Designing a minibinder against a Shewanella DUF2057 protein

The site on this DUF2057 family protein from Shewanella posed a problem of mixed chemistry. A helix and neighbouring strands presented leucine, methionine and aromatic side chains, while charged residues and polar loops lay close by. A binder had to cover the oily groups and also accommodate neighbours that are normally surrounded by water.

The target sequence: MKNIFTKKTHHILGITFVICSQLYIGTASATTLKTSENLSVVSVNGRSIPSYEKIEVSTEKALIELKYRDNFDTNADDSGNWVTSNSLYLILPFESHKKYELITPTINTEEKARDFIKAPTIQLLVNGHPTGEYKLESQSELFTRMLIGTL

The starting binder, 66 residues long: QEISEEELEDILVNLKYMFILLKKMKKDLEEKGGDDEEEEEYYEEMMKKAMKRIERFAKVIAAHSQ

Folding the sequences together gives this model.
Amino acid sequence: MKNIFTKKTHHILGITFVICSQLYIGTASATTLKTSENLSVVSVNGRSIPSYEKIEVSTEKALIELKYRDNFDTNADDSGNWVTSNSLYLILPFESHKKYELITPTINTEEKARDFIKAPTIQLLVNGHPTGEYKLESQSELFTRMLIGTL
Amino acid sequence: QEISEEELEDILVNLKYMFILLKKMKKDLEEKGGDDEEEEEYYEEMMKKAMKRIERFAKVIAAHSQ
């Protein structure tokens, strides 16, 4: 390895990267996605998403992987009863500069949670305005639909 | 034998999503150590079906590209 690489060269590259990163961050407001607390985004177009509240998404049709998870505990001493779904999928065409929210119905019992998982339907808000209800698909349901899809 | 640009895009998007799902299935099987025979058979069947669909689309894609 050449010893002519200096600490100065590393600092210049690091400064350039930081400046470019700031420029990317400082571009126009992004399209975002968030969900109810009992629903988390696992991936977008196969890329894993670190969980939290507001996710920046590209303006494109995207395959969203979601998981439902909530705790239904009636006793303070108990570890509780967790209800967790397998992966659930939704395809959305994201438009630029819009705020997307996925809202579960009110689910306040273990029984309602199990019912929800069997036929999960969510409400989609765009910039705070309801646009309709959408069925979330299991992996097998989505795969079957992709196999049957038109040429 | 010709397809529209919109139809080609739909085909490519479907293939993309199918591969995303297959990659997830394979990862899940590997994390379980591959001891679930029923799940392995399901994965193999889905892969076979996906490859058949790719074969059908290969003719369409090739015709579009010349």
């Amino acid at each position: 390895m050449k010893n002519i690489f200096t600490k100065k060269t590393h600092h210049i590259l690091g400064i350039t990267f930081v400046i470019c990163s700031q420029l990317y961050i400082g571009t126009a407001s992004a399209t975002t996605l968030k969900t109810s607390e009992n629903l988390s985004v696992v991936s977008v177009n196969g890329r894993s998403i670190p969980s939290y509240e507001k996710i920046e998404v590209s303006t494109e049709k995207a395959l969203i992987e979601l998981k439902y998870r909530d705790n239904f505990d009636t006793n303070a001493d108990d570890s509780g009863n967790w209800v967790t779904s397998n992966s659930l999928y939704l395809i959305l065409p994201f438009e630029s500069h819009k705020k997307y929210e996925l809202i579960t119905p009110t689910i306040n019992t273990e029984e309602k949670a199990r019912d929800f998982i069997k036929a999960p339907t969510i409400q989609l808000l765009v910039n705070g305005h309801p646009t309709g209800e959408y069925k979330l698909e299991s992996q097998s349901e989505l795969f079957t639909r992709m196999l049957i899809g038109t040429l | 034998q010709e397809i529209s640009e919109e139809e080609l895009e739909d085909i490519l998007v479907n293939l993309k999503y199918m591969f995303i799902l297959l990659k997830k299935m394979k990862k899940d099987l590997e994390e379980k150590g591959g001891d679930d025979e029923e799940e392995e058979e399901y994965y193999e069947e889905m892969m076979k079906k996906a490859m058949k669909r790719i074969e059908r689309f290969a003719k369409v894609i090739a015709a579009h590209s010349q």

All structures and outcomes here are computer predictions, untested by experiment.

The binder's first helix lay across the site, and its second met the target's helix and tail, from F143 to L151. Each step introduced a mutation into the parent, meaning the best design so far, and was judged against it.

The first step was L21K, and the variant's predicted binding was severely impaired. The binder's L21 had nestled against the target's Y89, L142 and F143, whereas the lysine version could not be placed on the target with confidence. Burying a charge among those side chains probably cost too much.

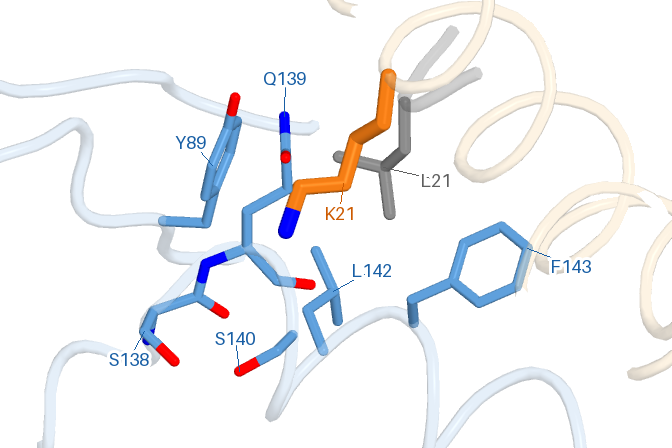
Close-up of L21K near target residues Y89, L142 and F143, with the old side chain in gray, the new one in orange and the target's residues in blue. Throughout, dashed lines are the polar contacts of just the one model drawn; only those that persist from model to model count as bonds in the text.

With K24N, predicted binding dropped. The binder's K24 had formed a salt bridge with the target's E65, and asparagine made a hydrogen bond to the target's Y89 instead. A short, neutral amide was apparently a poor substitute for the charge pair.

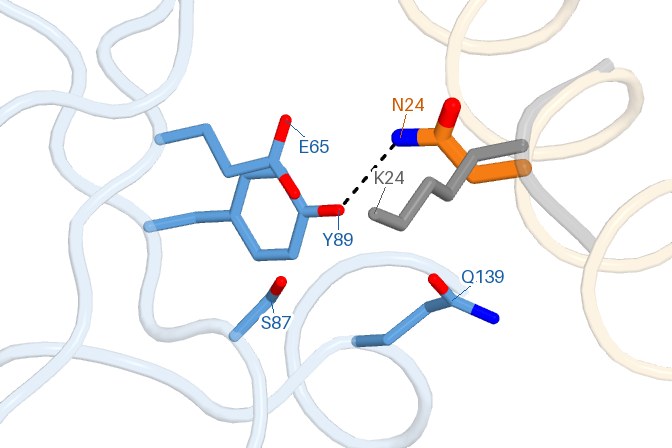
K24N beside the target's E65, S87 and Y89.

The M18W variant, modelled with the target, seemed a weaker binder. Methionine had touched F143, M146 and L147 on the target's helix, and tryptophan kept M146 and L147 but lost F143. A flexible chain may follow this surface better than a broad, rigid ring.

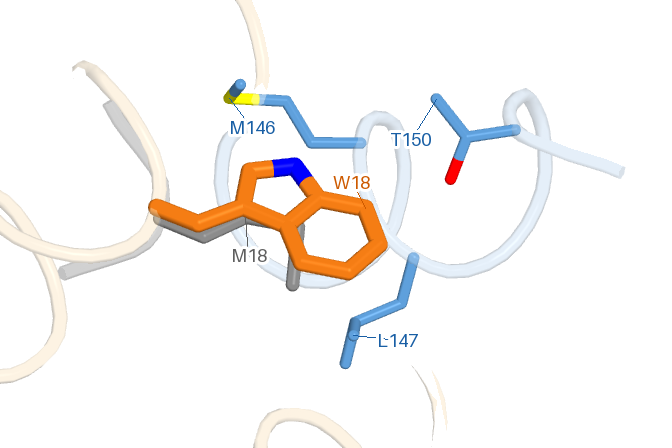
M18W with target residues M146, L147 and T150.

Y17K badly impaired predicted binding. The tyrosine had rested against the target's L63, I91 and M146 and hydrogen-bonded to the backbone of its K61. With lysine, no reliable arrangement of the complex emerged, plausibly because a charged chain had replaced a ring in largely nonpolar surroundings.

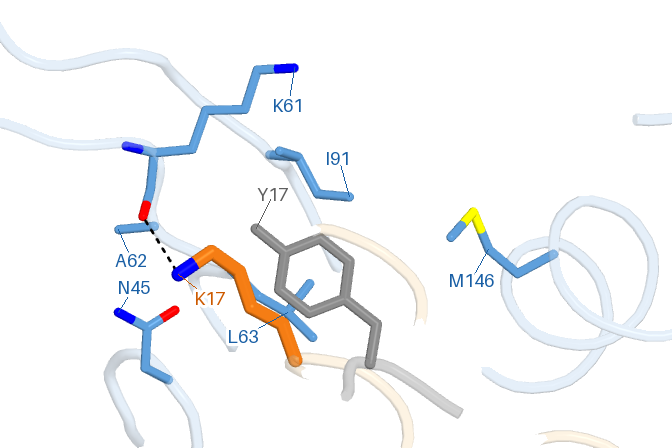
Y17K among the target's K61, L63, I91 and M146.

Given K24Y, computed binding fell steeply. Tyrosine could not reproduce the salt bridge to the target's E65, and the binder's placement became uncertain. Asparagine had given up the same charge at a smaller cost, so the ring's bulk may have added to the damage.

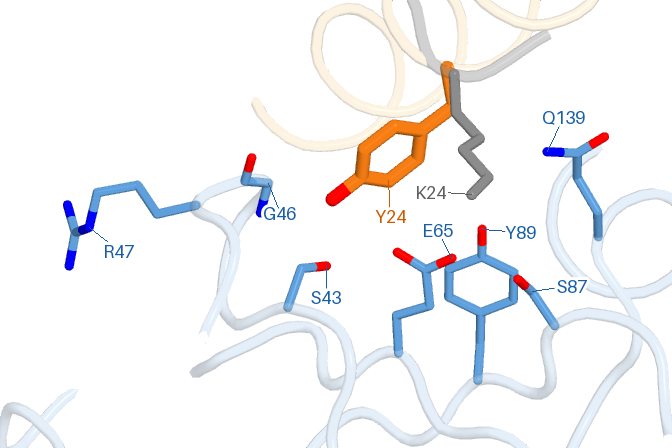
K24Y near target residues E65, S87 and Y89.

In the model, I20L appeared to make a weaker binder. Isoleucine had touched the target's N45 and L63, while leucine reached only N45. The binder shifted, bringing its I11 to the target's T150 and its Y17 against K61, but drawing its M25 away from the target's F143. Since the two side chains are isomers, the position of the branch probably mattered.

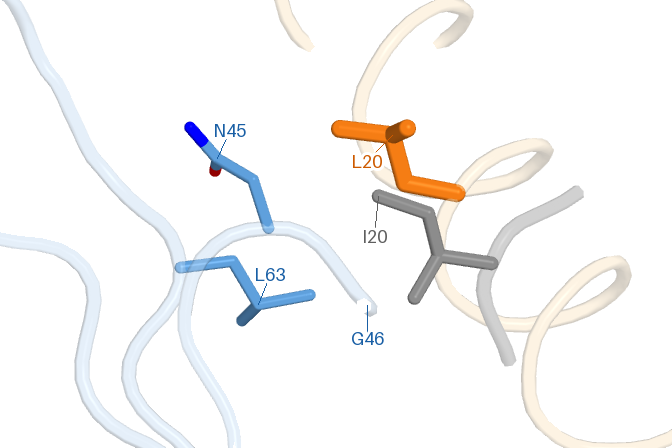
I20L alongside the target's N45, G46 and L63.

The L21F variant was predicted to be greatly impaired. The ring kept the target's Y89 and F143, lost L142, and added Q139 and M146. As the binder moved, its M18 left the target's F143 and its I20 left L63. Together with L21K, this suggested a space that required both nonpolar character and something close to leucine's size.

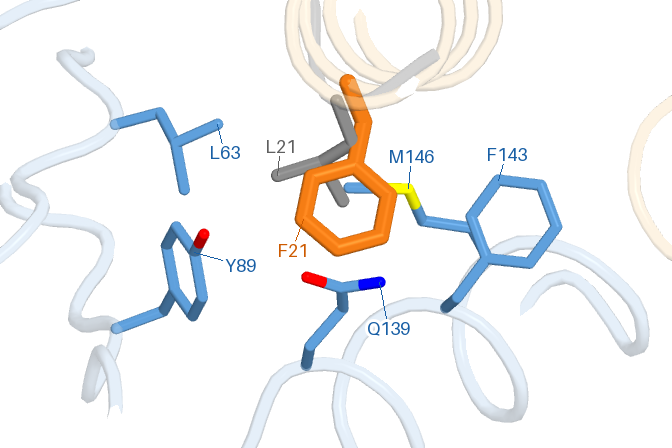
L21F surrounded by the target's L63, Y89, Q139, F143 and M146.

Expected binding declined with K16I. Lysine had only grazed the target's N45, but isoleucine met the target's I19, outside the main site, and the binder settled differently. It picked up contacts with the target's S43 and T150, and through its L21 with L63. However, its Y17 lost the target's M146 and its I20 lost N45 and L63. A new oily group at the edge may have encouraged a poorer fit.

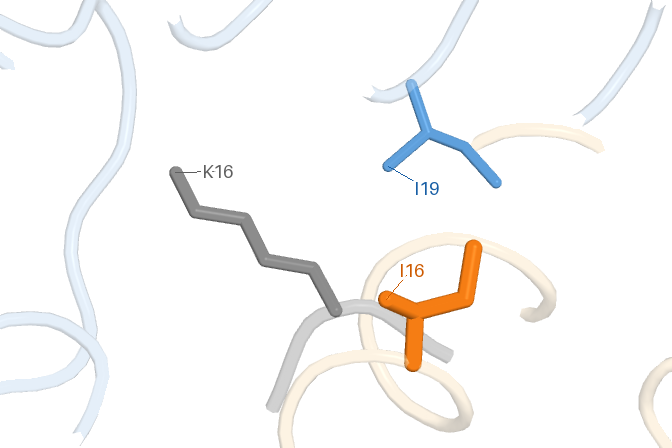
K16I with the target's I19.

The modelled A50V variant seemed about as good a binder as the parent. Alanine had brushed the target's F143 and L147, and valine made no lasting contact. The binder repositioned, gaining hydrogen bonds from its Y17 to the target's A62 backbone and from its D28 to Q139, while its K49 left the target's L147. These changes may have cancelled out, and the mutation was not kept.

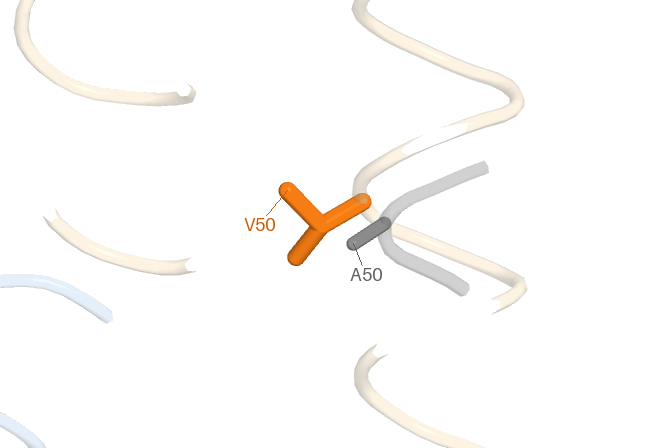
A50V on the binder, with no target residue near enough to be drawn.

M46D impaired predicted binding. Aspartate touched the target's F143 just as methionine had, and the binder's A50 now rested against that ring too. The contacts alone did not explain the decline, though a carboxylate may be costly to shield from water beside a phenyl ring.

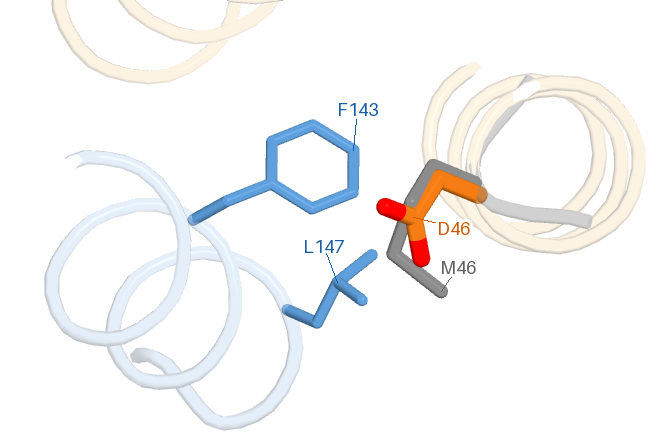
M46D next to the target's F143 and L147.

With K16E, computed binding stayed roughly level, and the parent was retained. The faint contact with the target's N45 disappeared, and the binder's Y17 gained one with the target's A62. This edge position had now tolerated either charge better than isoleucine, consistent with a side chain best left facing water.

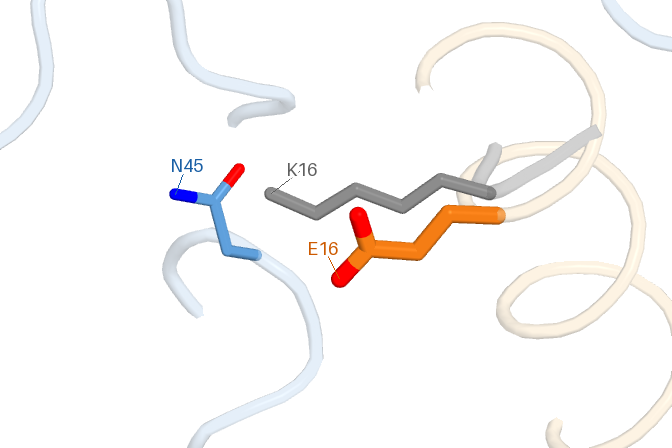
K16E near the target's N45.

The Y17L variant looked like a weaker binder in the modelled complex. Leucine held on to the target's I91 but lost L63, M146 and the hydrogen bond to K61. The binder's V13 came against the target's K61, while its N14 and I20 lost the target's M146 and L63, respectively. Leucine did less harm than lysine, but was probably too small to span the surface the ring had covered.

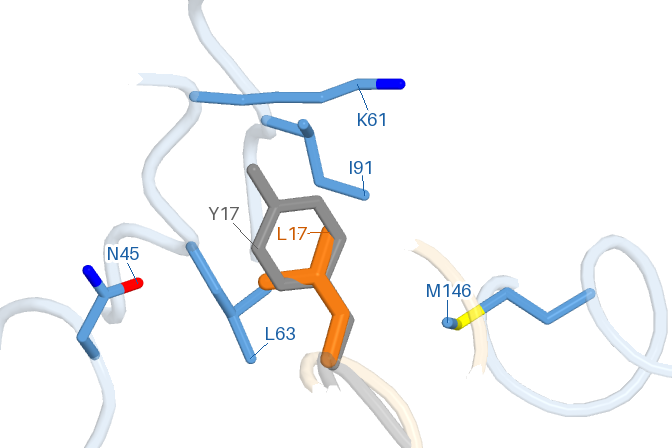
Y17L with target residues K61, L63, I91 and M146.

M46S improved predicted binding, and this variant became the parent. Serine touched the target's F143, as methionine and aspartate had, so the contacts offered no clear reason for the gain. One reading that fits all three is that this spot suited a small side chain without a charge.

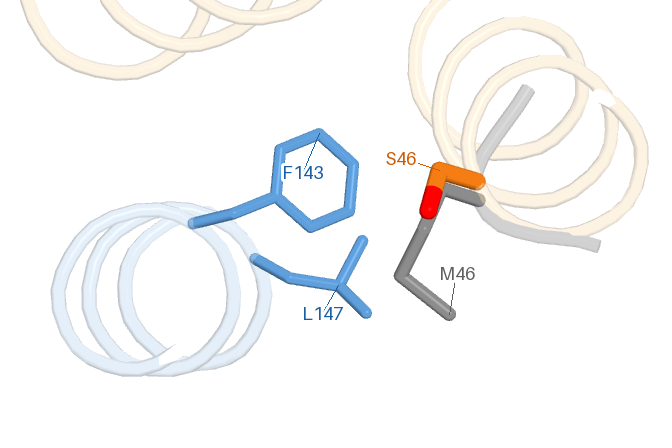
M46S beside the target's F143 and L147.

Given N14Y, expected binding dropped. In the new parent, the binder's N14 touched the target's M146 and T150 and hydrogen-bonded to the backbone of G149. Tyrosine kept only M146, and the binder's M18 lost the target's L147. The binder's R53 gained hydrogen bonds to the target's backbone at M146 and G149, but these apparently could not make up for a compact amide fitted against the end of the helix.

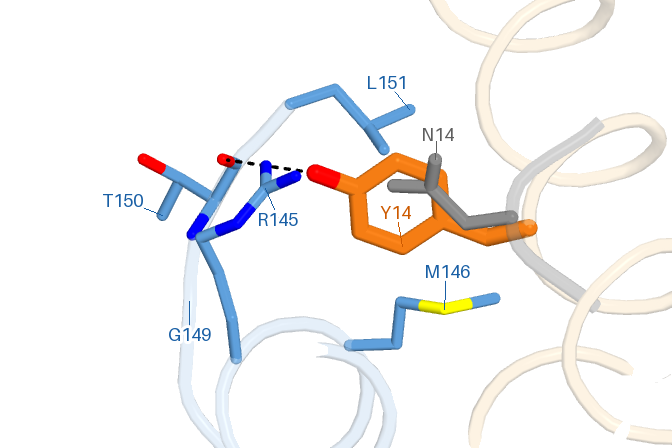
N14Y near the target's M146, G149, T150 and L151.

The M25N variant was modelled as a much weaker binder. Methionine had lain against the target's Q139 and F143. Asparagine hydrogen-bonded to Q139 but no longer reached F143, and a new contact between the binder's F57 and the target's L151 did not rescue it. Covering the phenyl ring was probably worth far more than the hydrogen bond.

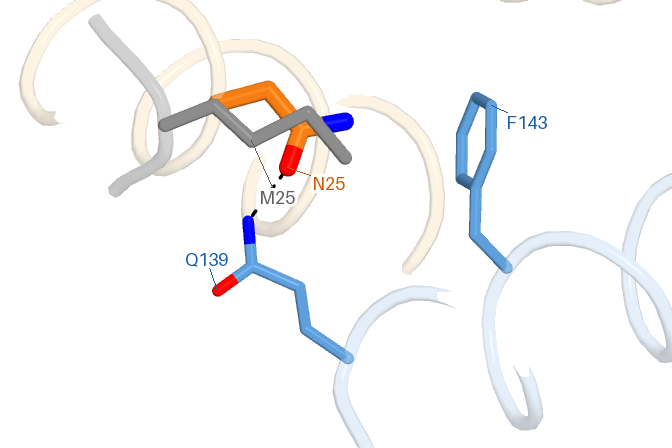
M25N with the target's Q139 and F143.

Y17F left predicted binding essentially unchanged and was not carried forward. In this parent, the tyrosine touched the target's L63, I91 and M146 without its earlier hydrogen bond. Phenylalanine kept those contacts and added K61 and A62, while the binder's L21 reached the target's L63. Set beside the lysine and leucine results, this suggested that the ring mattered and the hydroxyl was dispensable.

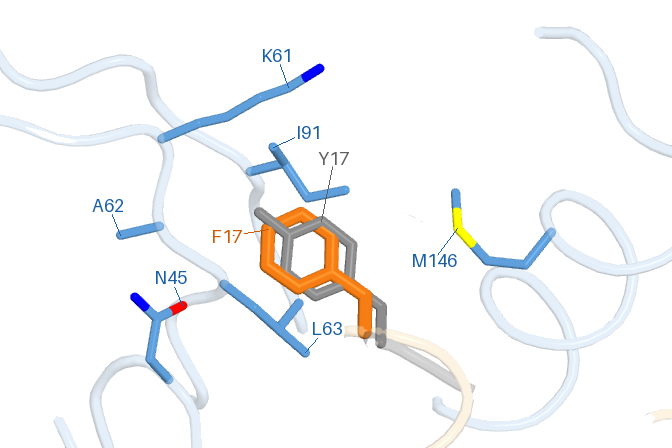
Y17F among target residues K61, A62, L63, I91 and M146.

Computed binding held about steady with R53Y, so the parent stayed. Arginine had leaned on the target's L147, T150 and L151. Tyrosine kept L147, hydrogen-bonded to T150 and lost L151. Both residues combine a nonpolar stretch with a polar tip, which may be all this position needed.

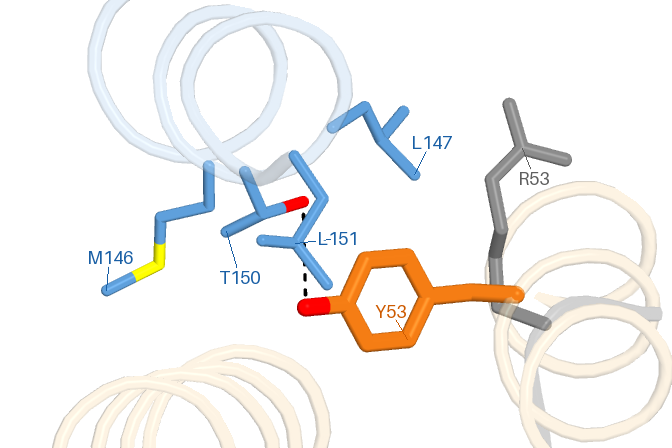
R53Y alongside the target's L147, T150 and L151.

The V13D variant seemed a stronger binder in the model, and it became the parent, carrying M46S with it. Valine had made only glancing contact with the target's K61, whereas aspartate sat against it and formed a salt bridge. The gain most likely came from pairing opposite charges at the rim, where both could stay partly hydrated.

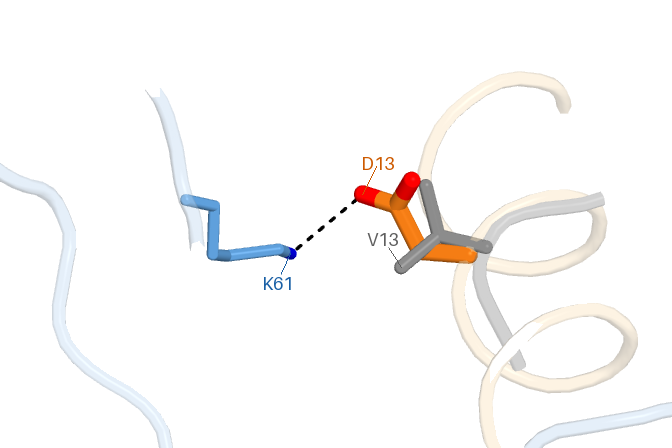
V13D next to the target's K61.

N14Y, now introduced into the M46S/V13D parent, impaired predicted binding. Asparagine had touched the target's M146 and G149 and hydrogen-bonded to the G149 backbone, while tyrosine lay against M146 and L151. The binder's R53 again found the target's backbone, and its K16 met N45, but its D13, L15 and M18 lost their close packing with the target's K61, T150 and L147, respectively. In both backgrounds, the ring seemed to remove a useful hydrogen bond and unsettle its neighbours.

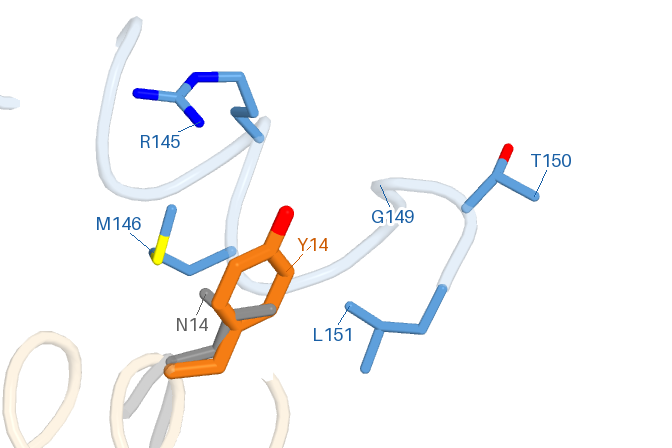
N14Y in the M46S/V13D parent, with the target's M146, G149, T150 and L151.

The best design overall was V13D/M46S. It was predicted to bind far better than the starting design, with a confidently modelled interface.

Its sequence: QEISEEELEDILDNLKYMFILLKKMKKDLEEKGGDDEEEEEYYEESMKKAMKRIERFAKVIAAHSQ

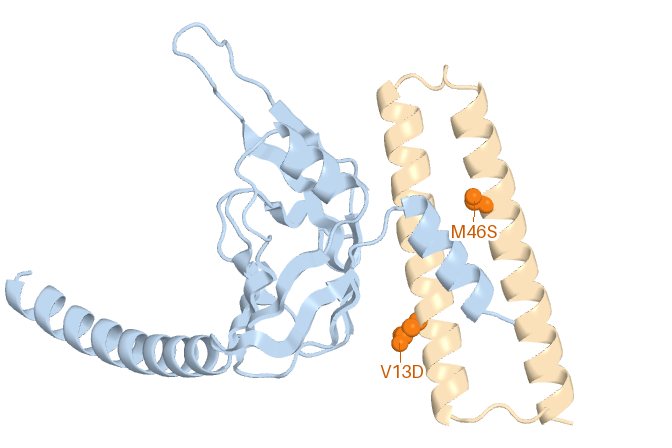
The whole final complex, with the target in pale blue, the binder in pale orange and the V13D and M46S side chains as orange spheres.

For this target, the predictions favored a closely fitted nonpolar centre on the binder's first helix. Position 17 needed an aromatic ring, tyrosine or phenylalanine, over the target's L63, I91 and M146. Leucine suited position 21 against the target's Y89, L142 and F143, and isoleucine suited position 20 against N45 and L63. Methionines at binder positions 18 and 25 covered the target's helix around F143.

Around that centre, the predictions favored matched polar partners: the binder's D13 for the target's K61, its K24 for E65, and its N14 for the backbone of G149. On the binder's second helix, small, neutral serine did best at position 46, while positions 50 and 53 tolerated the alternatives tried. The changes to avoid in the binder were lysine at 17 or 21, aspartate at 46, bulky rings at 14, 18, 21 or 24, and isoleucine at the edge position 16. Trading a salt bridge or good nonpolar cover for a hydrogen bond, as asparagine did at 24 and 25, was also predicted to weaken binding.